# A nanobody against the helical face of a clostridial WXG100 protein

A lone phenylalanine sits among the lysines and glutamates of this binding site, on a helical surface where hydrophobic side chains lie close to charges of both signs. The target is a WXG100 family type VII secretion target from Clostridium, possibly one domain of a larger protein, and the binder is a 126-residue nanobody (VHH). All structures and binding effects described here are computed, and experiments would be needed to confirm them.

Target sequence: MWGEEGTIKFDYDSVQKAYTTMHKIYDEAAKVLEKLVQDSKNAEEKMKGQYRGAYSDKSEDIFKELKKSIENINKLSKKVEETSKDFLKQDMILADLYGKSE

Starting nanobody: QVQLVESGGGLVQAGDSLRLSCAASGRTSSLDVMAWFRQAPGKEREFVAAIRTKGGSTYYADSVRGRFTISKDNAKNTVNLRMNSLKSEDTAIYYCAADLQFREDTVSDPEDYFYWGQGTQVTVSS

Computed backbone of the complex, before any changes:
Amino acid sequence: MWGEEGTIKFDYDSVQKAYTTMHKIYDEAAKVLEKLVQDSKNAEEKMKGQYRGAYSDKSEDIFKELKKSIENINKLSKKVEETSKDFLKQDMILADLYGKSE
Amino acid sequence: QVQLVESGGGLVQAGDSLRLSCAASGRTSSLDVMAWFRQAPGKEREFVAAIRTKGGSTYYADSVRGRFTISKDNAKNTVNLRMNSLKSEDTAIYYCAADLQFREDTVSDPEDYFYWGQGTQVTVSS
């Protein structure tokens, strides 16, 4: 029977758990970023003169890098999810084709 | 998690009007600015309009000023873009974007927006 021996077995459950975990990590990281940005705004409001300007410049750079890093988790998670679903569609097409030959 | 979902895109004739909506869901109280960007085939993503979530200050690209109006509905966490006098050069995928920090000097920079929607197609035929 086709697909019984020598086929590549893709572990859809483990991959689904992986990208689901990545989605959760992304959301938790976004929550931390939100808190950091709010705390930074509160701290900046209490600063004076040259300290405020320097803090604003530096914190802007840091937050921009954090946003990029967090978004990379999201992009990877989406790519893994899309690839897994594409493989599932291929497997279902092949299984249907072989089932009809009986 | 913050999700942005655009709606209202479609095919229209030059001179027509169209209204886009962006529904924000999740931790929306952290959002400080919401904006529309658009991307035509083969071009870079272009700023269209922005609105501050508090106070309601609005910002427009020169190419749409006077034709497009951005507005917000805080009760529904929705930002709308009313597009009047549409031209063929307005044809693009329109993206909703949002960020945690409003910065007037970079309001038009797509790199300063953390959250993005999937986009809605607007096609203006002659």
């Amino acid at each position: 029977m086709w697909g019984e021996e020598g086929t590549i077995k893709f572990d859809y459950d483990s991959v689904q758990k992986a990208y689901t975990t990545m989605h959760k990590i992304y959301d938790e990281a976004a929550k931390v970023l939100e808190k950091l940005v709010q705390d930074s705004k509160n701290a900046e409001e209490k600063m004076k003169g040259q300290y405020r300007g320097a803090y604003s410049d530096k914190s802007e750079d840091i937050f921009k890098e954090l946003k990029k890093s967090i978004e990379n988790i999201n992009k990877l998670s989406k790519k893994v999810e899309e690839t897994s679903k594409d493989f599932l569609k291929q497997d279902m097409i092949l299984a249907d084709l072989y089932g009809k030959s009986e | 998690q913050v999700q942005l979902v655009e709606s209202g895109g479609g095919l229209v004739q030059a001179g027509d009007s169209l209204r886009l909506s962006c529904a924000a869901s999740g931790r929306t109280s952290s959002l400080d600015v919401m904006a529309w960007f658009r991307q035509a085939p083969g071009k870079e993503r272009e700023f269209v309009a922005a609105i501050r979530t508090k106070g309601g200050s609005t910002y427009y690209a020169d190419s749409v000023r006077g034709r497009f109006t951005i507005s917000k509905d805080n009760a529904k966490n929705t930002v709308n873009l009313r597009m009047n006098s549409l031209k063929s050069e307005d044809t693009a995928i329109y993206y909703c974007a949002a960020d945690l920090q409003f910065r007037e000097d970079t309001v038009s920079d797509p790199e300063d927006y953390f959250y993005w929607g999937q986009g809605t197609q607007v096609t203006v035929s002659s």

Numbering is sequential along each chain and follows no antibody scheme. The nanobody's CDR1 lies mainly against target E34 and K41, while CDR3 reaches across target L33, V37 and F63 to E60, K64 and K67. Mutations are always in the binder. Each mutant is built on and compared with the current lead, the best design so far.

## The CDR1 and CDR3 footprint

The first mutant is D99H/L100V, in CDR3. Binder D99 forms a salt bridge with target K67, while L100 rests on target L33, E34 and V37 and hydrogen bonds to K41 through its backbone. The mutant ranks far worse, and no reliable bound structure emerges. Histidine gives up the negative charge and valine shortens the hydrophobic side chain, so either change could be responsible.

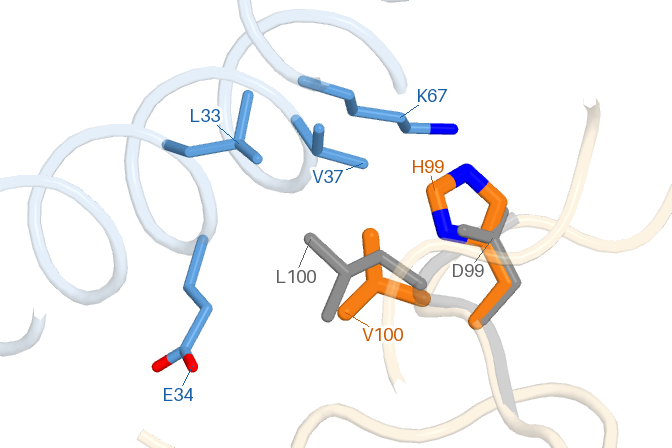
D99H/L100V laid onto the earlier design's pose near target L33, E34, V37 and K67, with old side chains gray, new ones orange and target residues blue. In every panel, a dashed line is a polar contact in that particular model; the discussion ignores those that don't recur across predictions.

R27M/L100S changes the same leucine together with a CDR1 arginine. Binder R27 forms salt bridges with target D27 and E34 and packs against E34 and K31, although K31 shares its positive charge. Predicted binding is weaker, and the binder's placement is uncertain. Methionine cannot form salt bridges and serine offers little hydrophobic surface, but the two effects cannot be separated.

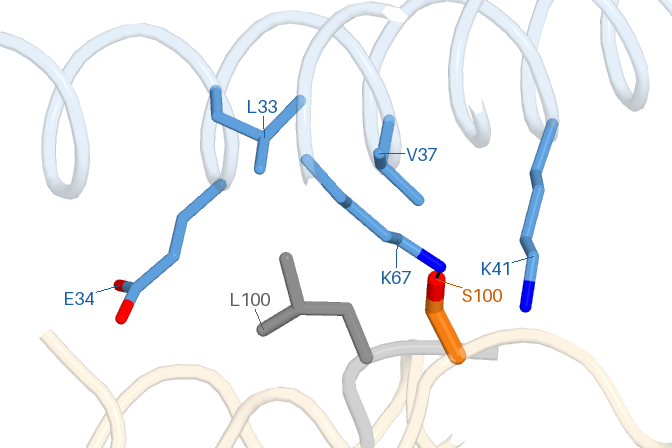
L100S shown with target L33, E34, V37, K41 and K67.

S30N enlarges a CDR1 serine that lies against target E34. This mutant ranks worse and has no dependable pose. The change is chemically modest, and there are no new contacts to explain its cost.

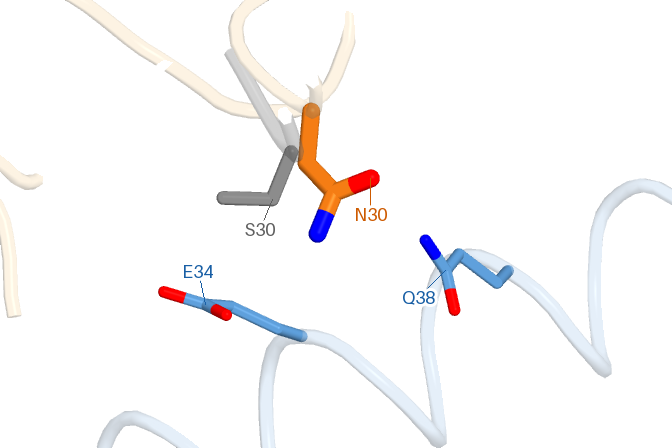
S30N shown with target E34 and Q38.

F114I replaces a CDR3 ring that packs against target A30, L33, K67 and I70. The predicted effect is strongly negative, with no convincing complex. Isoleucine is also hydrophobic, so the likely requirement is one of size and shape: a broad, flat ring can span residues that a shorter, branched chain may not reach together.

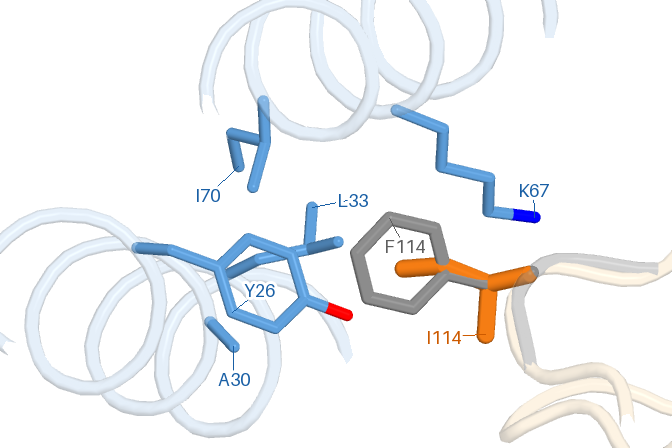
F114I laid onto the earlier design's pose, with target Y26, A30, L33, K67 and I70.

Next door, Y115R replaces a tyrosine that hydrogen bonds to target E34. The mutation is predicted to be highly deleterious, and the binding geometry is left unresolved. Arginine could in principle pair with the glutamate, but the tyrosine ring may position its hydroxyl, or support the loop, in a way that a flexible chain cannot.

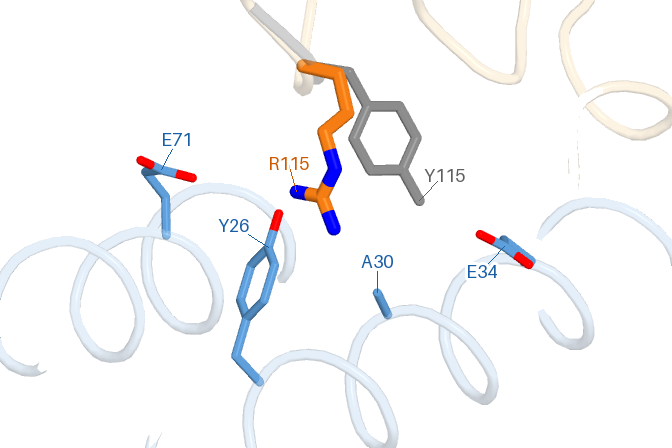
Y115R laid onto the earlier design's pose, with target Y26, A30, E34 and E71.

S30R puts arginine in place of the serine touching target E34. The mutant ranks far worse and cannot be placed with confidence. Target E34 is flanked by K31 and K35, so a long cationic side chain may meet repulsion or crowding here. The starting design remains the current lead.

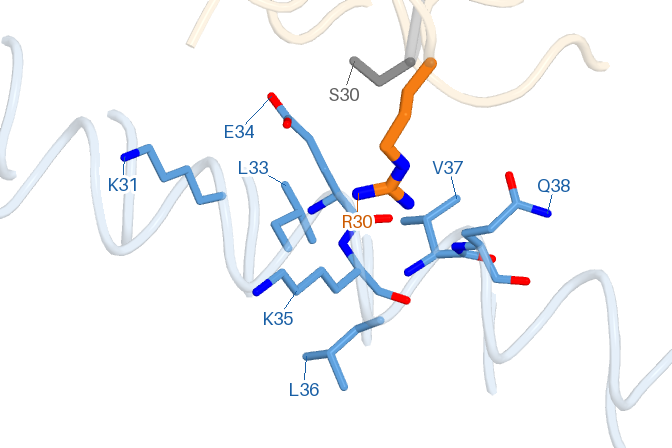
S30R laid onto the earlier design's pose, with target K31, L33, E34, K35, L36, V37 and Q38.

## Around target E34 and V37

R27N changes the arginine that bridges to target D27 and E34 while lying close to K31. The modelled interaction gets stronger, and this mutant becomes the current lead. Binder N27 packs on E34 and hydrogen bonds to it, and the backbone of binder Q1 gains a hydrogen bond to the same glutamate. A neutral amide probably suits this mixed patch because it engages E34 without bringing a positive charge up to K31, which may be worth more than the lost salt bridges.

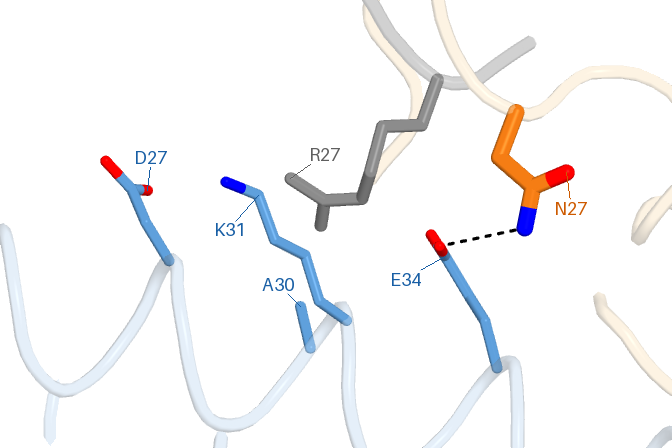
R27N shown with target D27, A30, K31 and E34.

On this background, L100W enlarges the residue that covers target L33, E34 and V37. The mutation is predicted to be neutral and is not kept. Tryptophan touches the same residues and retains the backbone hydrogen bond to K41, but its surroundings shift. Binder S30 and R103 gain hydrogen bonds to target E34 and S56, respectively, while Q1 and Q101 lose theirs to E34 and K67. Binder N27 stops packing on E34, and binder D105 approaches the like charge of target E60. These changes may roughly cancel.

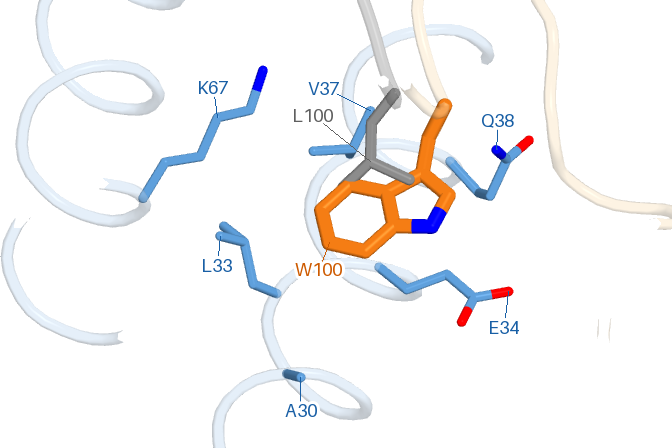
L100W shown with target A30, L33, E34, V37, Q38 and K67.

N27A removes the amide that packs on and hydrogen bonds to target E34. Predicted binding is much weaker, and no trustworthy pose is found. This suggests that the benefit of R27N involves more than removing a charge. In this lead, the polar side chain itself seems to matter.

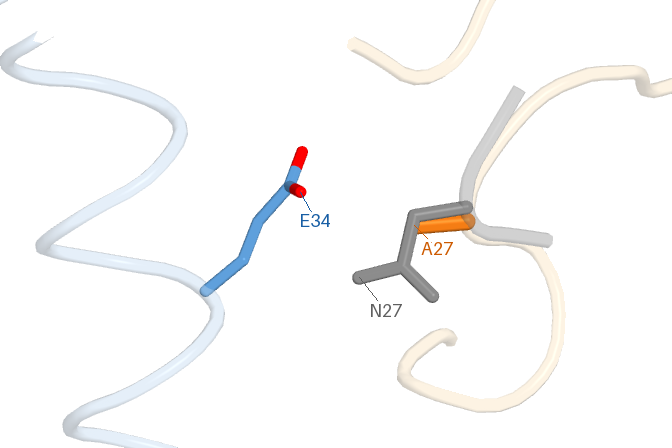
N27A shown with target E34.

S30N is now tried alongside N27, again replacing the serine that rests on target E34. The predicted effect is negative. Binder N30 packs on and hydrogen bonds to target Q38 instead, and binder E111 gains a salt bridge with target K68, but N27 loses its packing on E34. A looser hold on E34 may outweigh the contacts gained elsewhere.

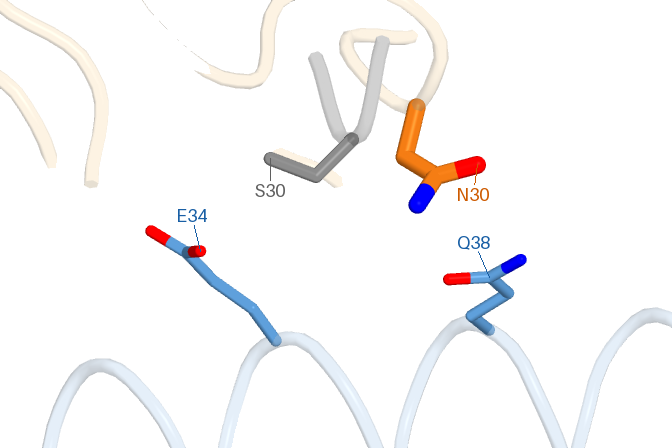
S30N shown with target E34 and Q38.

D32Y/L100V alters the CDR1 aspartate that forms a salt bridge with target K41 and the leucine over L33, E34 and V37. The pair ranks worse. Binder Y32 only packs against K41, while V100 keeps L33, V37 and the backbone hydrogen bond but no longer reaches E34. Both losses are plausible causes, and neither is isolated.

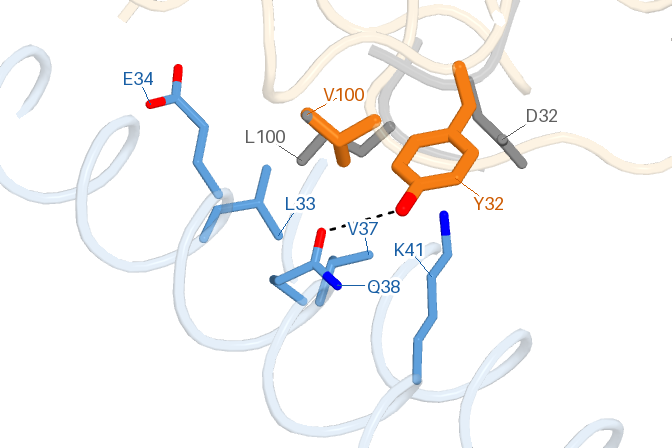
D32Y/L100V shown with target L33, E34, V37, Q38 and K41.

S30N/L100W combines mutations at two positions that both touch target E34, with the leucine also covering L33 and V37. The combination is predicted to be beneficial, giving a current lead that carries R27N/S30N/L100W. Binder N30 now hydrogen bonds to E34 and packs on both E34 and Q38, while W100 keeps the leucine's contacts. Binder Q101 gains packing on target K41, and R103 hydrogen bonds to the side chain and backbone of target S56. Binder N27 lets go of E34, as does the Q1 backbone.

On the same background, S30N alone ranks worse and L100W alone ranks about the same, so the gain belongs to the pair. The tryptophan may seat the binder so that N30 can take over the hydrogen bond to E34.

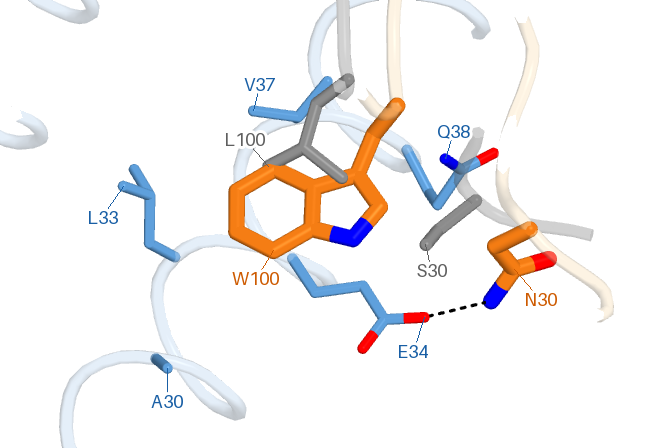
S30N/L100W shown with target A30, L33, E34, V37 and Q38.

## Polar contacts at target S56, K67 and K41

R103Q shortens and neutralizes a CDR3 arginine that hydrogen bonds to target S56 and S59 and lies against E60. The modelled interaction gets much weaker. Binder Q103 still packs on E60, but the hydrogen bonds to the serines are gone. Arginine's reach and multiple donor groups probably matter here, and its charge suits the neighboring glutamate.

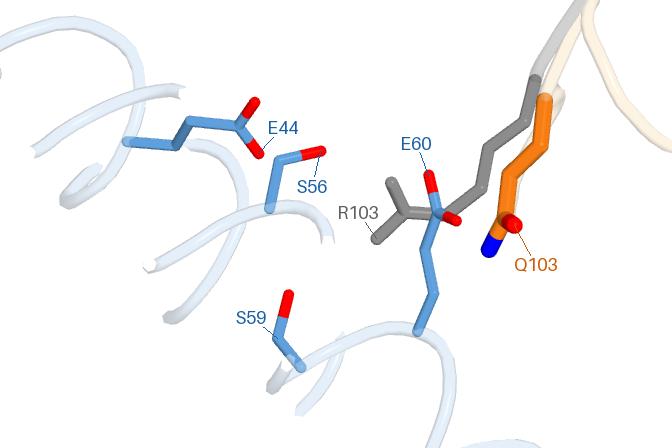
R103Q shown with target E44, S56, S59 and E60.

D99E adds one methylene group to the aspartate paired with target K67. The mutant ranks far worse, with no well-defined complex. Since the charge is unchanged, the likely problem is geometry: the longer side chain may misplace the carboxylate or disturb the base of CDR3.

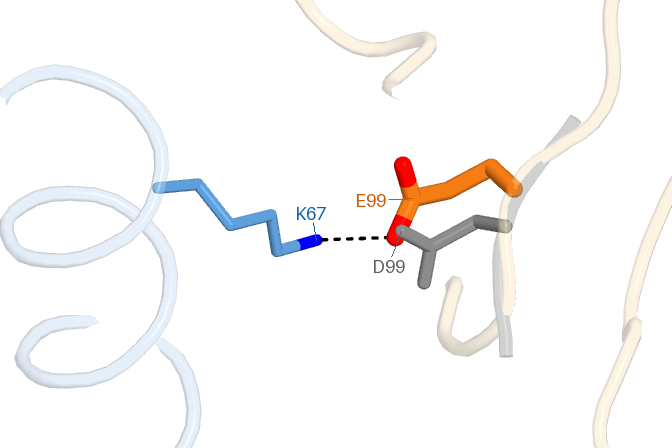
D99E shown with target K67.

N30K/D32Y replaces the asparagine that engages target E34 and Q38 and the aspartate paired with target K41. The predicted effect is strongly negative, and the binder's position becomes uncertain. The result is consistent with the poor showing of S30R and of the earlier mutant containing D32Y, but it cannot be assigned to either mutation alone.

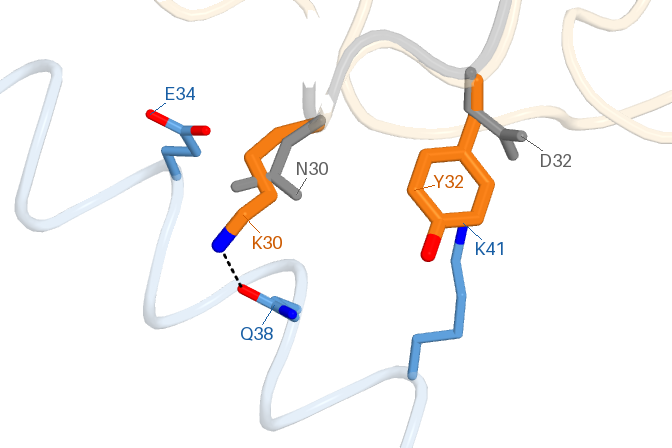
N30K/D32Y shown with target E34, Q38 and K41.

D32P changes only the aspartate that bridges to target K41. Predicted binding is far weaker. Proline makes no stable contact with the target, binder N30 loses its packing on target Q38, and binder R103 loses its hydrogen bonds to target S56. Losing the salt bridge probably contributes, although proline also constrains the backbone and may shift how the whole binder sits.

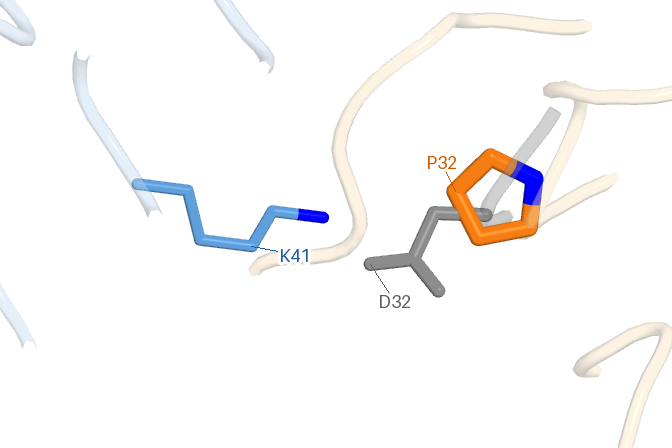
D32P shown with target K41.

## The surface from target F63 to V37

D112W replaces a CDR3 aspartate with mixed contacts: a salt bridge with target K64, a backbone hydrogen bond to K67 and an unfavorable approach to the negative charge of E60. The mutant ranks better and becomes the current lead. Binder W112 keeps the backbone bond and packs on E60, F63 and K64. Binder R103 gains packing on target S56, while binder E111 loses its contacts with target K64 and K68. The indole probably succeeds by covering the phenylalanine and the aliphatic parts of the charged side chains around it, while also removing the repulsion with E60.

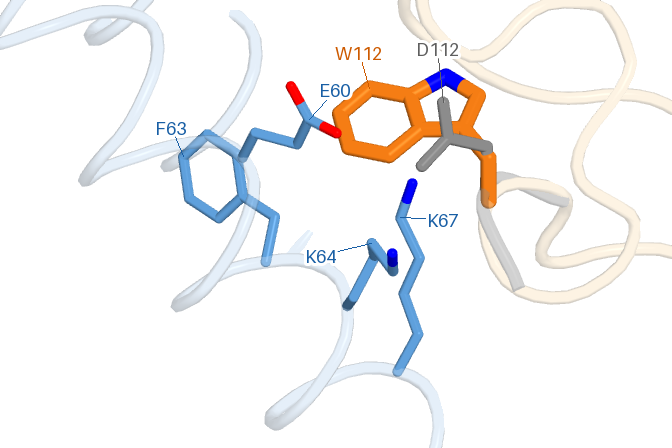
D112W shown with target E60, F63, K64 and K67.

W112Y puts a smaller aromatic residue in place of the tryptophan on target E60, F63 and K64. It is predicted to be strongly deleterious. Binder Y112 retains E60, K64 and the backbone bond to K67 but misses F63. Binder R103 leaves target S56 for a salt bridge with D57, and new packing of binder W100 on target K67 and binder E111 on target K64 evidently does not compensate. Tyrosine also lacks the aspartate's charge, so relief of repulsion seems insufficient by itself. Reaching F63 and keeping R103 in place are the likelier advantages of tryptophan.

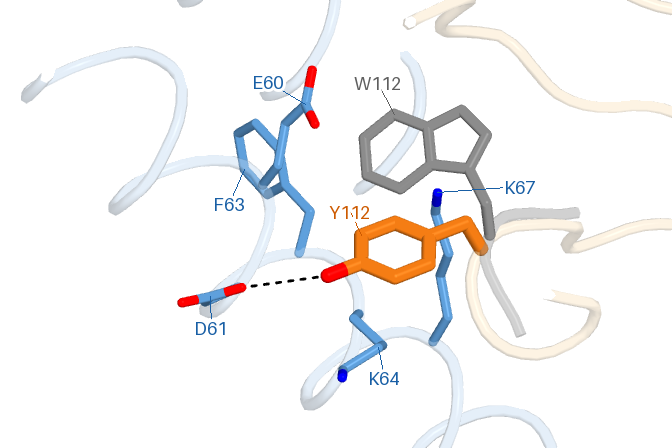
W112Y shown with target E60, D61, F63, K64 and K67.

W100F/Q101Y changes adjacent CDR3 residues. Binder W100 covers target L33, E34 and V37, and Q101 packs on V37 and K41. The modelled interaction gets far weaker, and no credible bound arrangement is obtained. Phenylalanine might fail to support N30 as tryptophan appears to, or tyrosine might crowd the helix, but the pair does not distinguish these possibilities.

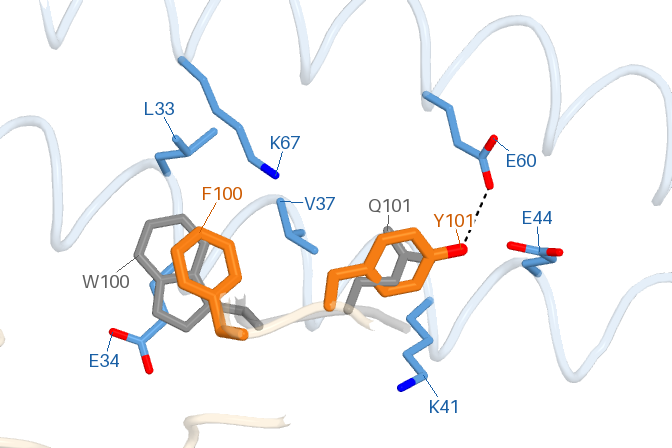
W100F/Q101Y shown with target L33, E34, V37, K41, E44, E60 and K67.

## What the target wants from a binder

The best design carries R27N/S30N/L100W/D112W. It ranks far better than the starting nanobody, and its interface is predicted with confidence.

Final nanobody: QVQLVESGGGLVQAGDSLRLSCAASGNTSNLDVMAWFRQAPGKEREFVAAIRTKGGSTYYADSVRGRFTISKDNAKNTVNLRMNSLKSEDTAIYYCAADWQFREDTVSDPEWYFYWGQGTQVTVSS

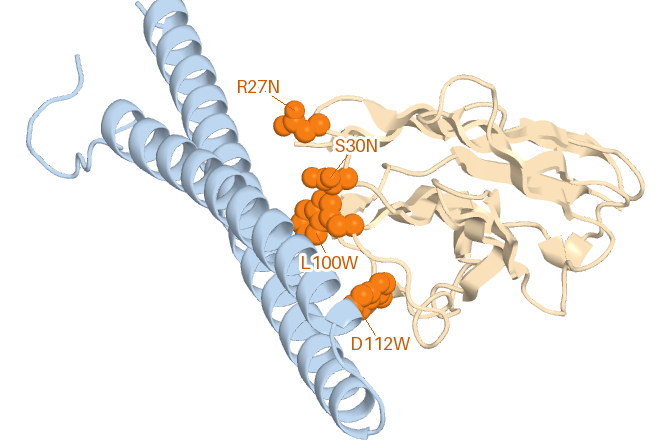
The whole final complex, with the target pale blue, the binder pale orange and the side chains that differ from the start as orange spheres.

The predictions favor large aromatic side chains over the target's hydrophobic residues. Binder W100 covers L33 and V37, W112 reaches F63 between E60 and K64, and F114 lies on Y26, A30, K67 and I70. Smaller replacements at 112 and 114 fare badly, whereas tryptophan at 100 helps only in combination with N30.

Around these rings, the models favor well-fitted polar partners. Binder D32 and D99 pair with target K41 and K67, and R103 hydrogen bonds to target S56 while forming a salt bridge with E60. Near target E34, neutral asparagines at binder positions 27 and 30 do best, although N27 no longer contacts the target in the final model. Tyrosine is preferred to arginine at 115.

The predictions argue against long positive side chains at binder positions 27 and 30, proline at 32, glutamate at 99 and glutamine at 103. Charge complementarity alone is a poor guide on this surface: the favored design gives up the salt bridges of binder R27 and D112, each of which also lies beside a like charge, and keeps those of D32, D99 and R103.